Side-chain swaps in a nanobody against an ArsR family regulator

The starting design is a nanobody of 125 residues, modelled with all three of its binding loops (CDR1, CDR2 and CDR3) against an ArsR family transcriptional regulator from Halobacteria. Every structure and binding outcome here is a computed prediction, untested by experiment.

Target sequence: MATDLRLLTAMGNDTRYELLRRIANAGDGVCVCDLEAAVGVSQSAVSQALSRLYSAGLVTRRKEGSWRYYEPTETAAALLETLDDLRGSRA

Starting nanobody: DVQLVESGGGLVQPGGSLRLSCAASGRISSYFYRGWFRQAPGKAREFVVAINSGGSTYDAVSLEGRFTISRDNAKNTVYLQINSLRPEDTAVYYCASGFTGGRDRIREEENVNYWGQGTLVTVSS

Co-folded model of the target and the binder:
């Protein structure tokens, strides 16, 4: 599991974790504009956070027209579900 | 240990409507999509429609919106409403669930984690 620390470090920030949760809960893809509106930090902070999540393998991205969309990876979904199980928040 | 069980298949006349149900026994991850594929006699299994964890729906463009998916989370069940049935809709309809990762992955049967046994829909003139 050579990537465990990279994954946990990428998730271990309030902004990155909030973005990851929003991307995963959307289920299909979330454009960067909706993410910027949701988290209340600067556009550059959102861009940097998404880049960190992407580099860690927690999200993928695609273009649709002129817009960029982000989606969770299977790794991210598995980690988030594990956290949900530990907190008992899924139902 | 999840089982998907389809119901509601049968014989219908062209132009009619039918609603299929897919109940899940056990827990399906909230990050998995739910969907339907079908296999006509002599053909490969093909994507019909899906609903993702966020509630967005996708259908095969060739089906022209005649197929609608919905879900009832309290009953752990998804439904497929089929309208304006045609003889070429005759097929075994399979319930499916799996991790999506995006629209294109939701359409590929290779990404399905759980399949139902199938329910036959016959549309006869």
């Amino acid at each position: 599991m050579a990537t465990d620390l990279r994954l946990l470090t990428a998730m271990g920030n309030d902004t990155r974790y909030e973005l990851l949760r929003r991307i995963a809960n959307a289920g299909d893809g979330v454009c960067v504009c909706d993410l910027e509106a949701a988290v209340g930090v600067s556009q550059s902070a959102v861009s940097q956070a998404l880049s960190r999540l992407y580099s860690a393998g927690l999200v993928t991205r695609r273009k649709e027209g002129s817009w960029r969309y982000y989606e969770p990876t299977e790794t991210a979904a598995a980690l988030l579900e594990t956290l949900d199980d530990l907190r008992g928040s899924r139902a | 240990d999840v089982q998907l069980v389809e119901s509601g298949g049968g014989l219908v006349q062209p132009g009619g409507s039918l609603r299929l149900s897919c109940a899940a026994s056990g827990r399906i991850s909230s990050y998995f999509y739910r969907g339907w594929f079908r296999q006509a006699p002599g053909k490969a299994r093909e994507f019909v429609v899906a609903i993702n964890s966020g509630g967005s729906t996708y259908d095969a463009v060739s089906l022209e919106g005649r197929f609608t998916i919905s879900r009832d989370n309290a009953k752990n069940t998804v439904y497929l409403q089929i309208n304006s049935l045609r003889p070429e809709d005759t097929a075994v309809y399979y319930c499916a669930s799996g991790f999506t990762g995006g629209r294109d992955r939701i359409r590929e049967e290779e990404n399905v984690n759980y399949w139902g046994q199938g329910t036959l829909v016959t549309v006869s003139s």

Residues are numbered sequentially along each chain, not by an antibody scheme. CDR1 lies against the target's helices, where binder Arg27 forms a salt bridge with target Asp85 and binder Ser29 hydrogen-bonds to target Glu81. Binder Tyr31 rests on target Ala24, Ala77, Leu80 and Glu81 while hydrogen-bonding to target Arg21 and Asp84.

CDR2 meets a loop, with binder Asn52 against target Gly27 and binder Tyr58 both touching and hydrogen-bonding to target Asp28. In CDR3, Phe99 covers target Pro72, Thr73, Glu74 and Ala77. Binder Arg103 leans on target Asp28 and pairs with target Glu64, close to the like charge of target Arg62. This design is our current lead as we begin.

1. Does N52D+G54R+T100V reduce the nanobody's predicted affinity for the target? Result: Yes, it reduces it. In the current lead, binder Asn52 rests on target Gly27, while binder Gly54 and Thr100 only graze target Asn25 and Gly27, respectively. The new design cannot be placed with confidence. Added charge and bulk may suit this loop poorly, but no single swap can be blamed.

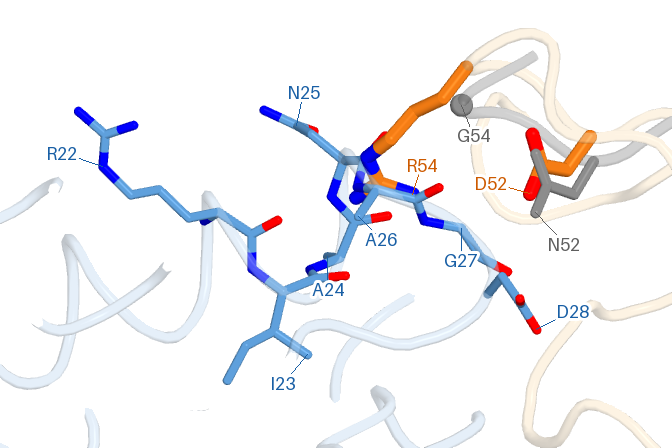
G54R and N52D laid onto the earlier pose near target Asn25, Gly27 and Asp28, with old side chains gray, new ones orange and target residues blue. These views use one predicted model apiece and draw its polar contacts as dashes; the text goes by what most predictions agree on, which may be fewer bonds.

2. How does binding shift, if at all, with G54L? Result: Predicted binding shifts downward. Binder Gly54 just brushes target Asn25, and the leucine design has no reliable pose to inspect. Glycine takes up little room and permits unusual backbone angles, so a large, branched side chain may crowd or distort this turn.

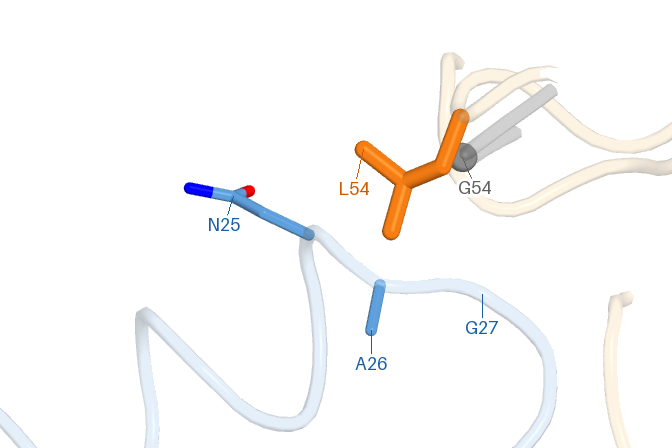
G54L laid onto the earlier pose beside target Asn25, Ala26 and Gly27.

3. Is the S30R design a poorer binder than the current lead? Result: No, it is predicted to be a better one. Binder Ser30 has no lasting contact, whereas arginine reaches target Asp84 for a salt bridge, hydrogen-bonds to target Asn25 and makes a backbone hydrogen bond with target Glu81. A long, positive side chain suits this acidic helix, apparently enough to outweigh the nearby positive charge of target Arg21. S30R is carried forward.

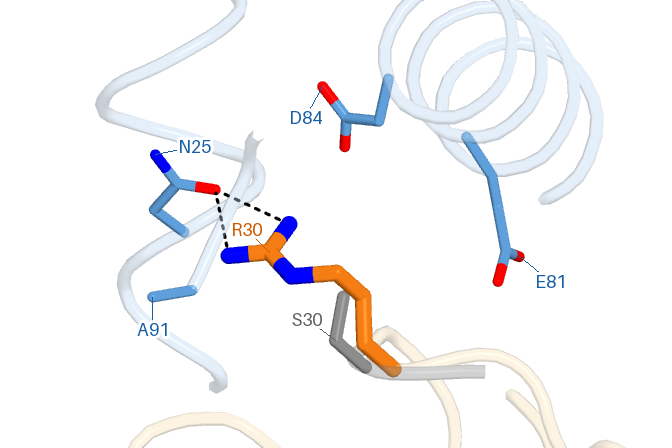
S30R with target Asn25, Glu81 and Asp84.

4. Would Y31W+S53G+R103V count as an affinity-maturing change? Result: No, it sharply erodes predicted affinity. Binder Tyr31 fits between target helices, Ser53 skims target Ala24 and Gly27, and binder Arg103 pairs with target Glu64. Where their replacements would sit is uncertain. Tryptophan is larger than tyrosine and lacks its hydroxyl, and valine cannot form a salt bridge, so either could contribute.

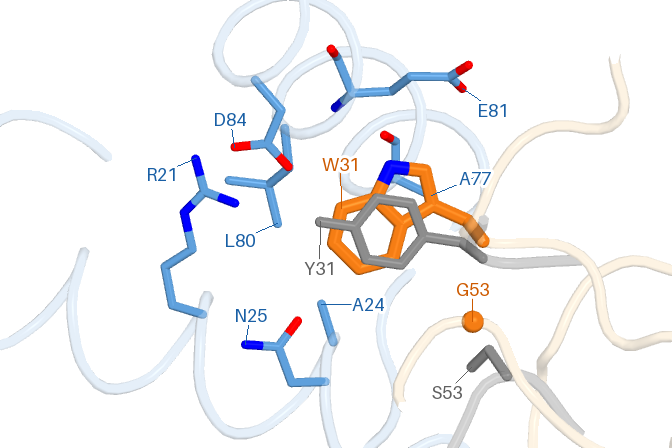
Y31W and S53G with target Arg21, Ala24, Leu80 and Asp84.

5. Should F99H+G101N+R103Y be avoided? Result: Yes, predicted binding drops steeply. No dependable pose emerges, so we reason from the current lead. Histidine is more polar than binder Phe99, which covers the patch around target Pro72. Asparagine adds bulk where binder Gly101 passes close to target Glu71, and tyrosine removes the charge that pairs with target Glu64. Any of these might matter.

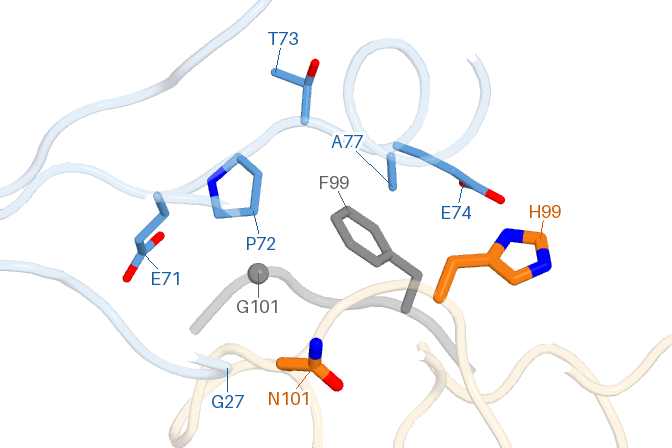
G101N and F99H laid onto the earlier pose near target Glu71, Pro72 and Glu74.

6. Would N52K+G102R+R103F be likely to compromise the nanobody's hold? Result: Yes, the hold is expected to weaken. In the current lead, binder Asn52 hydrogen-bonds to the backbone of target Gly27, binder Gly102 grazes target Glu71, and binder Arg103 pairs with target Glu64. The new contacts are unresolved, but extra positive side chains do not seem to compensate for what is removed.

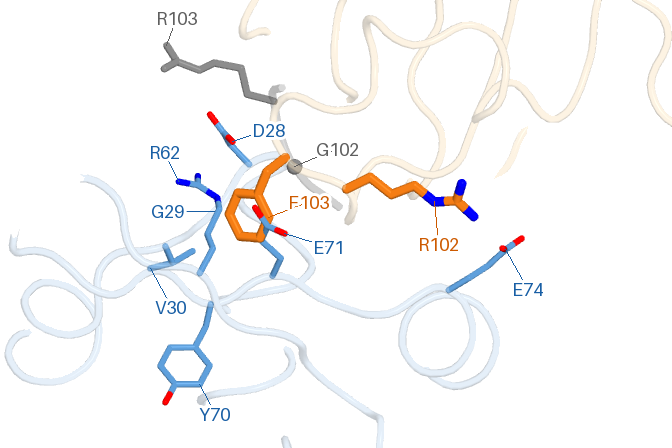
R103F and G102R laid onto the earlier pose near target Asp28, Arg62 and Glu71.

7. Does S29F+R30S+G54R reduce affinity? Result: Yes, predicted affinity falls a long way. These swaps remove the hydroxyl of binder Ser29, a partner of target Glu81, and the arginine that reaches target Asp84. They also put a long side chain at binder position 54. Without a trustworthy pose, a loss of polar contacts along the acidic helix is only a plausible explanation.

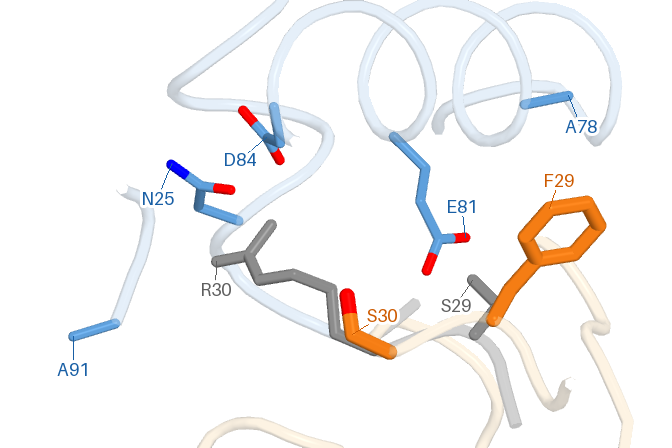
R30S and S29F laid onto the earlier pose near target Asn25, Glu81 and Asp84.

8. Which way, if any, does binding move with Y31F? Result: It is predicted to move downward. Binder Phe31 keeps the ring's packing against target Ala24, Ala77, Leu80 and Glu81, but the hydrogen bonds to target Arg21 and Asp84 disappear. Elsewhere, binder Asn52 loses its bond to target Gly27, and binder Arg103 its salt bridge to target Glu64. Since only a hydroxyl is removed, that group appears to matter, perhaps by steadying the wider interface too.

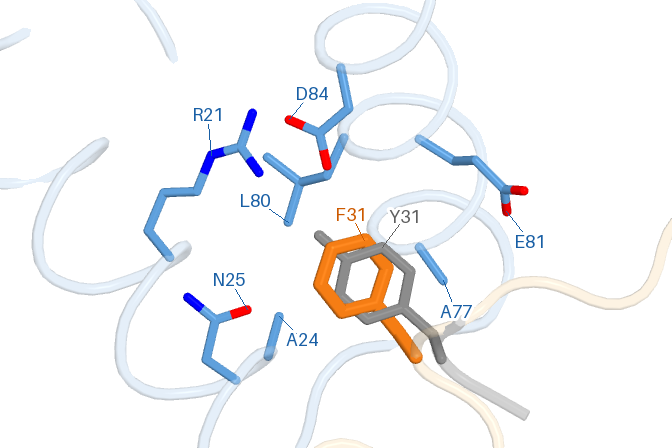
Y31F among target Arg21, Ala24, Ala77, Leu80, Glu81 and Asp84.

9. Is Y31F+G54L+R103I a poorer binder than the current lead? Result: Yes, it is predicted to be far poorer. Y31F and G54L have each been unfavorable alone, and isoleucine cannot replace the charge pairing of binder Arg103 with target Glu64. The penalties may accumulate, although this design is placed too uncertainly to show how.

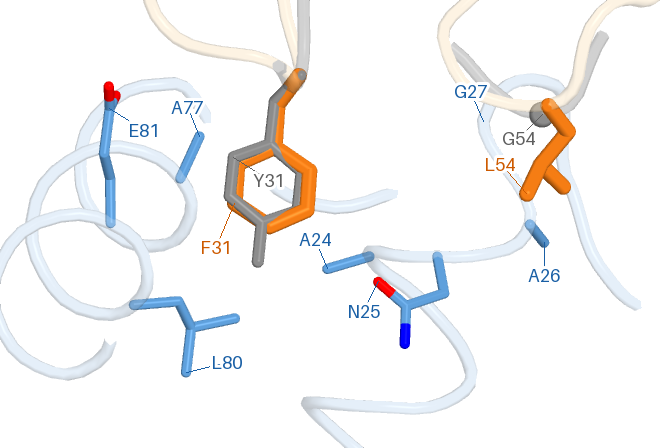
Y31F and G54L with target Ala24, Asn25, Gly27 and Leu80.

10. Would F99R+G101A+R103S mature affinity? Result: No, computed affinity erodes. A charged chain replaces the binder ring lying on target Pro72 and Ala77, binder Gly101 gains a methyl group, and serine replaces the partner of target Glu64. Arginine might look attractive near target Glu74, but there is no reliable pose to support such a pairing.

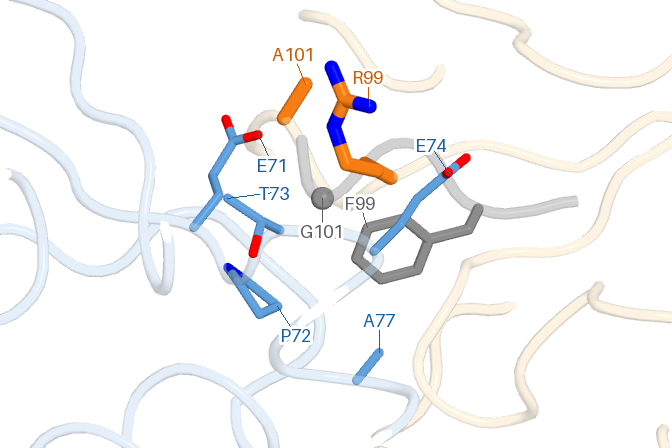
F99R and G101A with target Glu71, Pro72, Glu74 and Ala77.

11. Should we steer clear of S29T+Y31K+F99Y? Result: Yes, modelled binding drops heavily. Threonine keeps a hydroxyl at binder position 29 and tyrosine keeps a ring at 99. Lysine is the most drastic swap, discarding the binder ring that rests on target Ala24 and Leu80. That makes it the natural suspect, though the swaps come together and their contacts cannot be established.

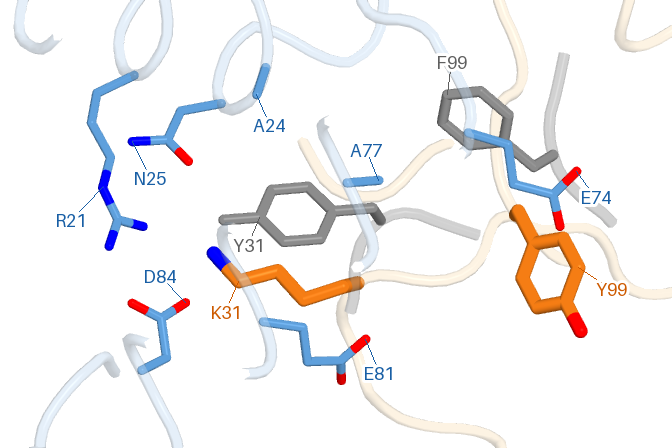
F99Y and Y31K laid onto the earlier pose near target Arg21, Glu74, Ala77 and Asp84.

12. Would S29H+S53T+G54T loosen the hold on the target? Result: Yes, the predicted hold is much looser. Each swap enlarges a small binder residue: Ser29, which hydrogen-bonds to target Glu81, and Ser53 and Gly54, which skim the target from Ala24 to Gly27. Crowding is possible, but the design settles into no clear position, and the old contacts do not explain so large a loss.

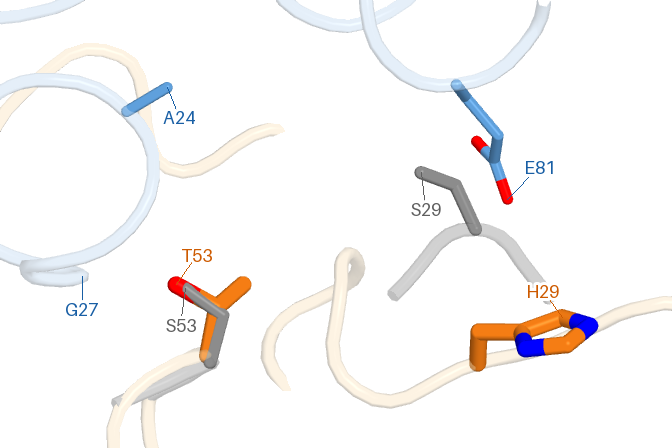
S29H and S53T laid onto the earlier pose near target Ala24, Gly27 and Glu81.

13. Does G54P+T100A+D104Y reduce affinity? Result: No, it raises predicted affinity. Binder Pro54 nestles against target Ala26 and Gly27, which glycine only brushes. Binder Asp104 has no stable partner, whereas tyrosine lies against target Arg62 and Glu64 and hydrogen-bonds to the latter. Binder position 100 makes no steady contact before or after, while binder Arg103 gains packing and a salt bridge with target Asp28. Proline may stiffen its turn, and tyrosine offers a flat face to long charged side chains, but their shares cannot be separated. All three swaps join the current lead.

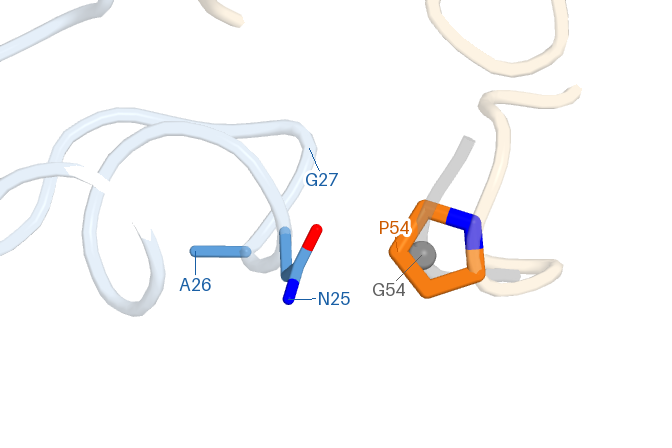
G54P beside target Asn25, Ala26 and Gly27.

14. Can you tell how binding shifts, if at all, with F99L+G102T+N113K? Result: Predicted binding shifts upward. Binder Leu99 still covers target Pro72, Thr73 and Glu74, though no longer Ala77. Binder Thr102 turns glycine's glancing contact into hydrogen bonds with target Arg62 and Glu71, plus packing on that glutamate. Binder Lys113 forms a salt bridge with target Glu74, which asparagine hardly reaches. Nearby, binder Ala100 settles on target Gly27, and binder Arg105 engages target Glu71 and the Pro72 backbone. In exchange, binder Arg30 and Arg103 lose backbone hydrogen bonds, and binder Pro54 eases off target Ala26. The new polar pairings probably outweigh those losses, and the whole set is carried forward.

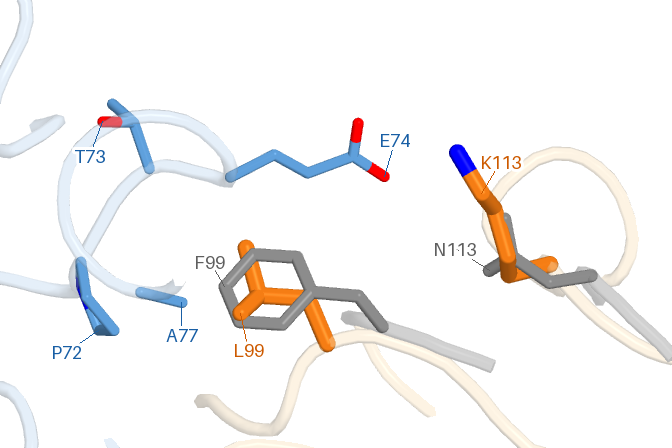
F99L and N113K with target Pro72, Thr73, Glu74 and Ala77.

15. Does R27H+Y31N+Y58R make a poorer binder than the current lead? Result: Yes, a much poorer one by prediction. Binder Arg27 now pairs with target Glu81 and Asp85, a job that shorter, mostly neutral histidine is unlikely to manage. The other swaps strip the rings from binder Tyr31, between the helices, and Tyr58, on target Asp28. No convincing pose remains, perhaps because several anchors go at once.

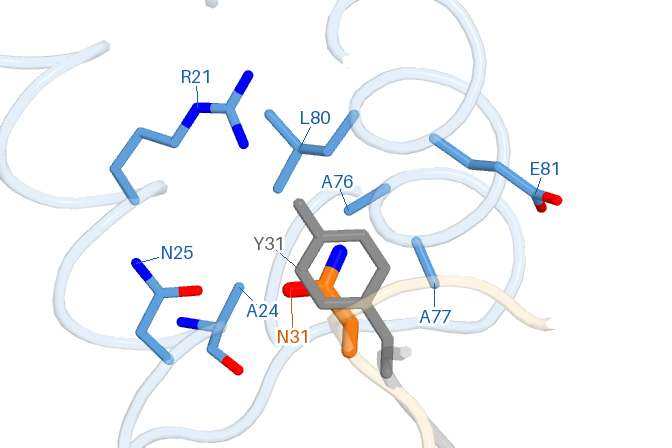
Y31N with target Arg21, Ala24, Ala77, Leu80 and Glu81.

16. Would P54R be considered an affinity-maturing swap? Result: No, it erodes predicted affinity. Binder Pro54 touches the target only lightly in the current lead, while arginine hydrogen-bonds to the backbone of target Asn25 and rests on target Ala26. These added contacts do not explain the decline. Taken with G54L, it suggests that this turn prefers a compact residue to a long, flexible one.

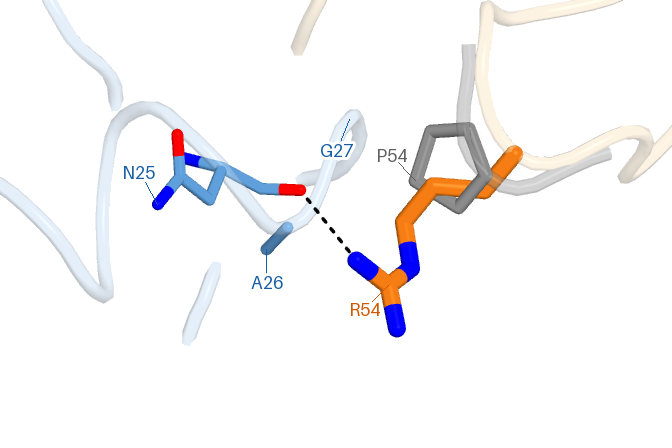
P54R beside target Asn25, Ala26 and Gly27.

17. Should R30S+Y31G+T102R be avoided? Result: Yes, expected binding drops sharply. Binder Arg30 and Tyr31 both engage target Asp84, and glycine also gives up all of the tyrosine's packing. At binder position 102, arginine could bring a like charge toward target Arg62, where threonine makes a hydrogen bond. These remain inferences, since the new arrangement is uncertain.

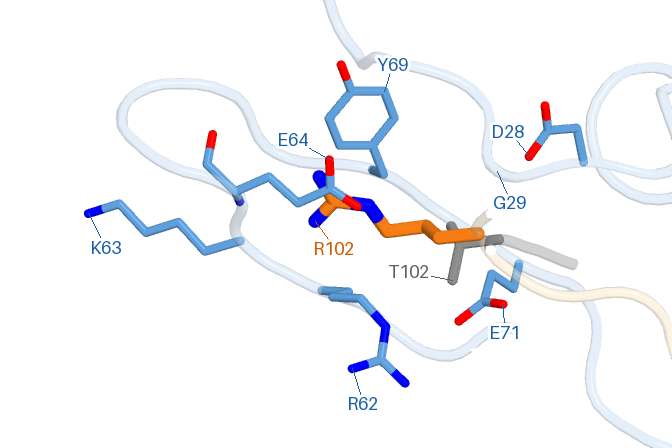
T102R laid onto the earlier pose near target Arg62, Glu64 and Glu71.

18. Would S56I be likely to compromise the hold? Result: Unlikely; the predicted hold stays about the same. Binder Ser56 has no persistent target contact, and isoleucine merely grazes target Ala26 and Asp28. The position seems to lie at the rim, where a hydrophobic side chain finds little to bury. The current lead keeps its serine.

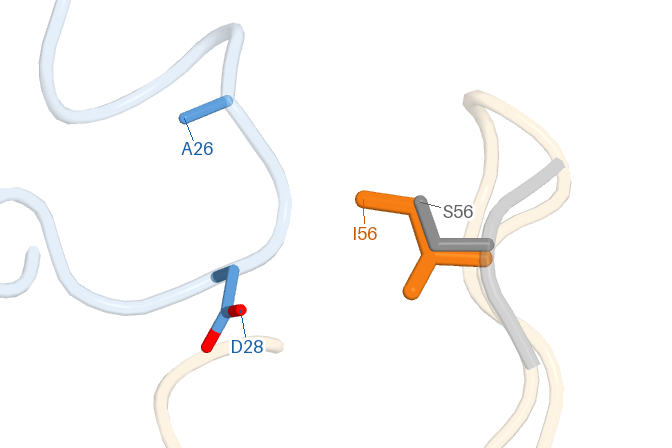
S56I near target Ala26 and Asp28.

19. Does S29R+Y58V+A100Y lower affinity for the target? Result: Yes, it greatly lowers predicted affinity. The swaps remove the binder hydroxyls that partner target Glu81 and Asp28, and put a large ring where binder Ala100 fits against target Gly27. Lost hydrogen bonds and crowding are both plausible, with no dependable pose to decide between them.

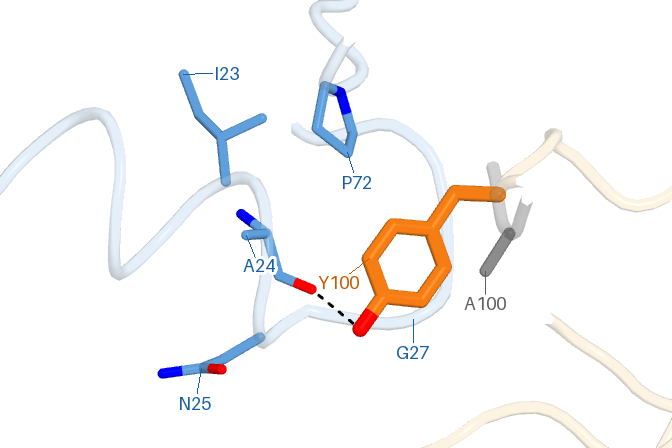
A100Y with target Ala24, Asn25, Gly27 and Pro72.

The best design overall is design 14, which carries S30R+G54P+F99L+T100A+G102T+D104Y+N113K. It is predicted to bind far better than the starting nanobody, and its interface is modelled with confidence.

Final nanobody: DVQLVESGGGLVQPGGSLRLSCAASGRISRYFYRGWFRQAPGKAREFVVAINSPGSTYDAVSLEGRFTISRDNAKNTVYLQINSLRPEDTAVYYCASGLAGTRYRIREEENVKYWGQGTLVTVSS

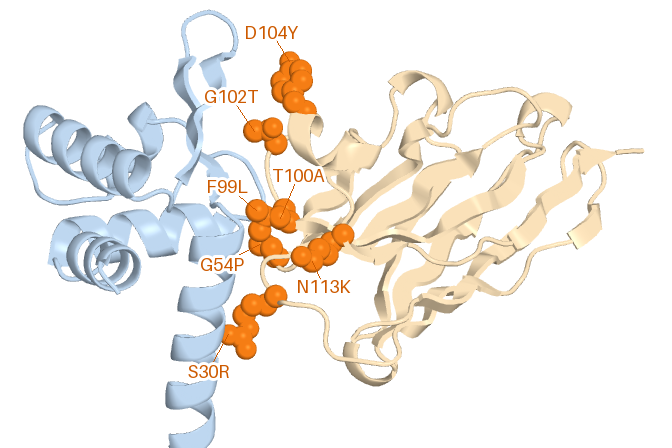
The whole final complex, with the target pale blue, the binder pale orange and side chains that differ from the start as orange spheres.

What, then, does this target want from a binder? Along the acidic helix bearing target Glu81, Asp84 and Asp85, the predictions favor arginines at binder positions 27 and 30, a small hydrogen-bonding residue at 29, and tyrosine at 31 for both its ring and its hydroxyl. Binder Arg30 and Tyr31 have the clearest support, each coming from a single swap. Against the target loop around Gly27 and Asp28, the favored designs keep binder Asn52 and Tyr58, with compact residues at 54 and 100.

Around CDR3, the predictions favor a hydrophobic residue at binder position 99 over target Pro72. They also favor partners for target Arg62, Glu64, Glu71 and Glu74, supplied by binder Thr102, Tyr104, Arg105 and Lys113, although that evidence comes from grouped swaps.

The predictions discourage replacing binder Tyr31 or putting leucine or arginine at position 54. Designs that replace binder Ser29, Asn52, Tyr58 or Arg103 also fare poorly, always alongside other swaps. Positive charge is not favored everywhere, and appears to help where a side chain can reach an acidic partner while leaving the existing anchors in place.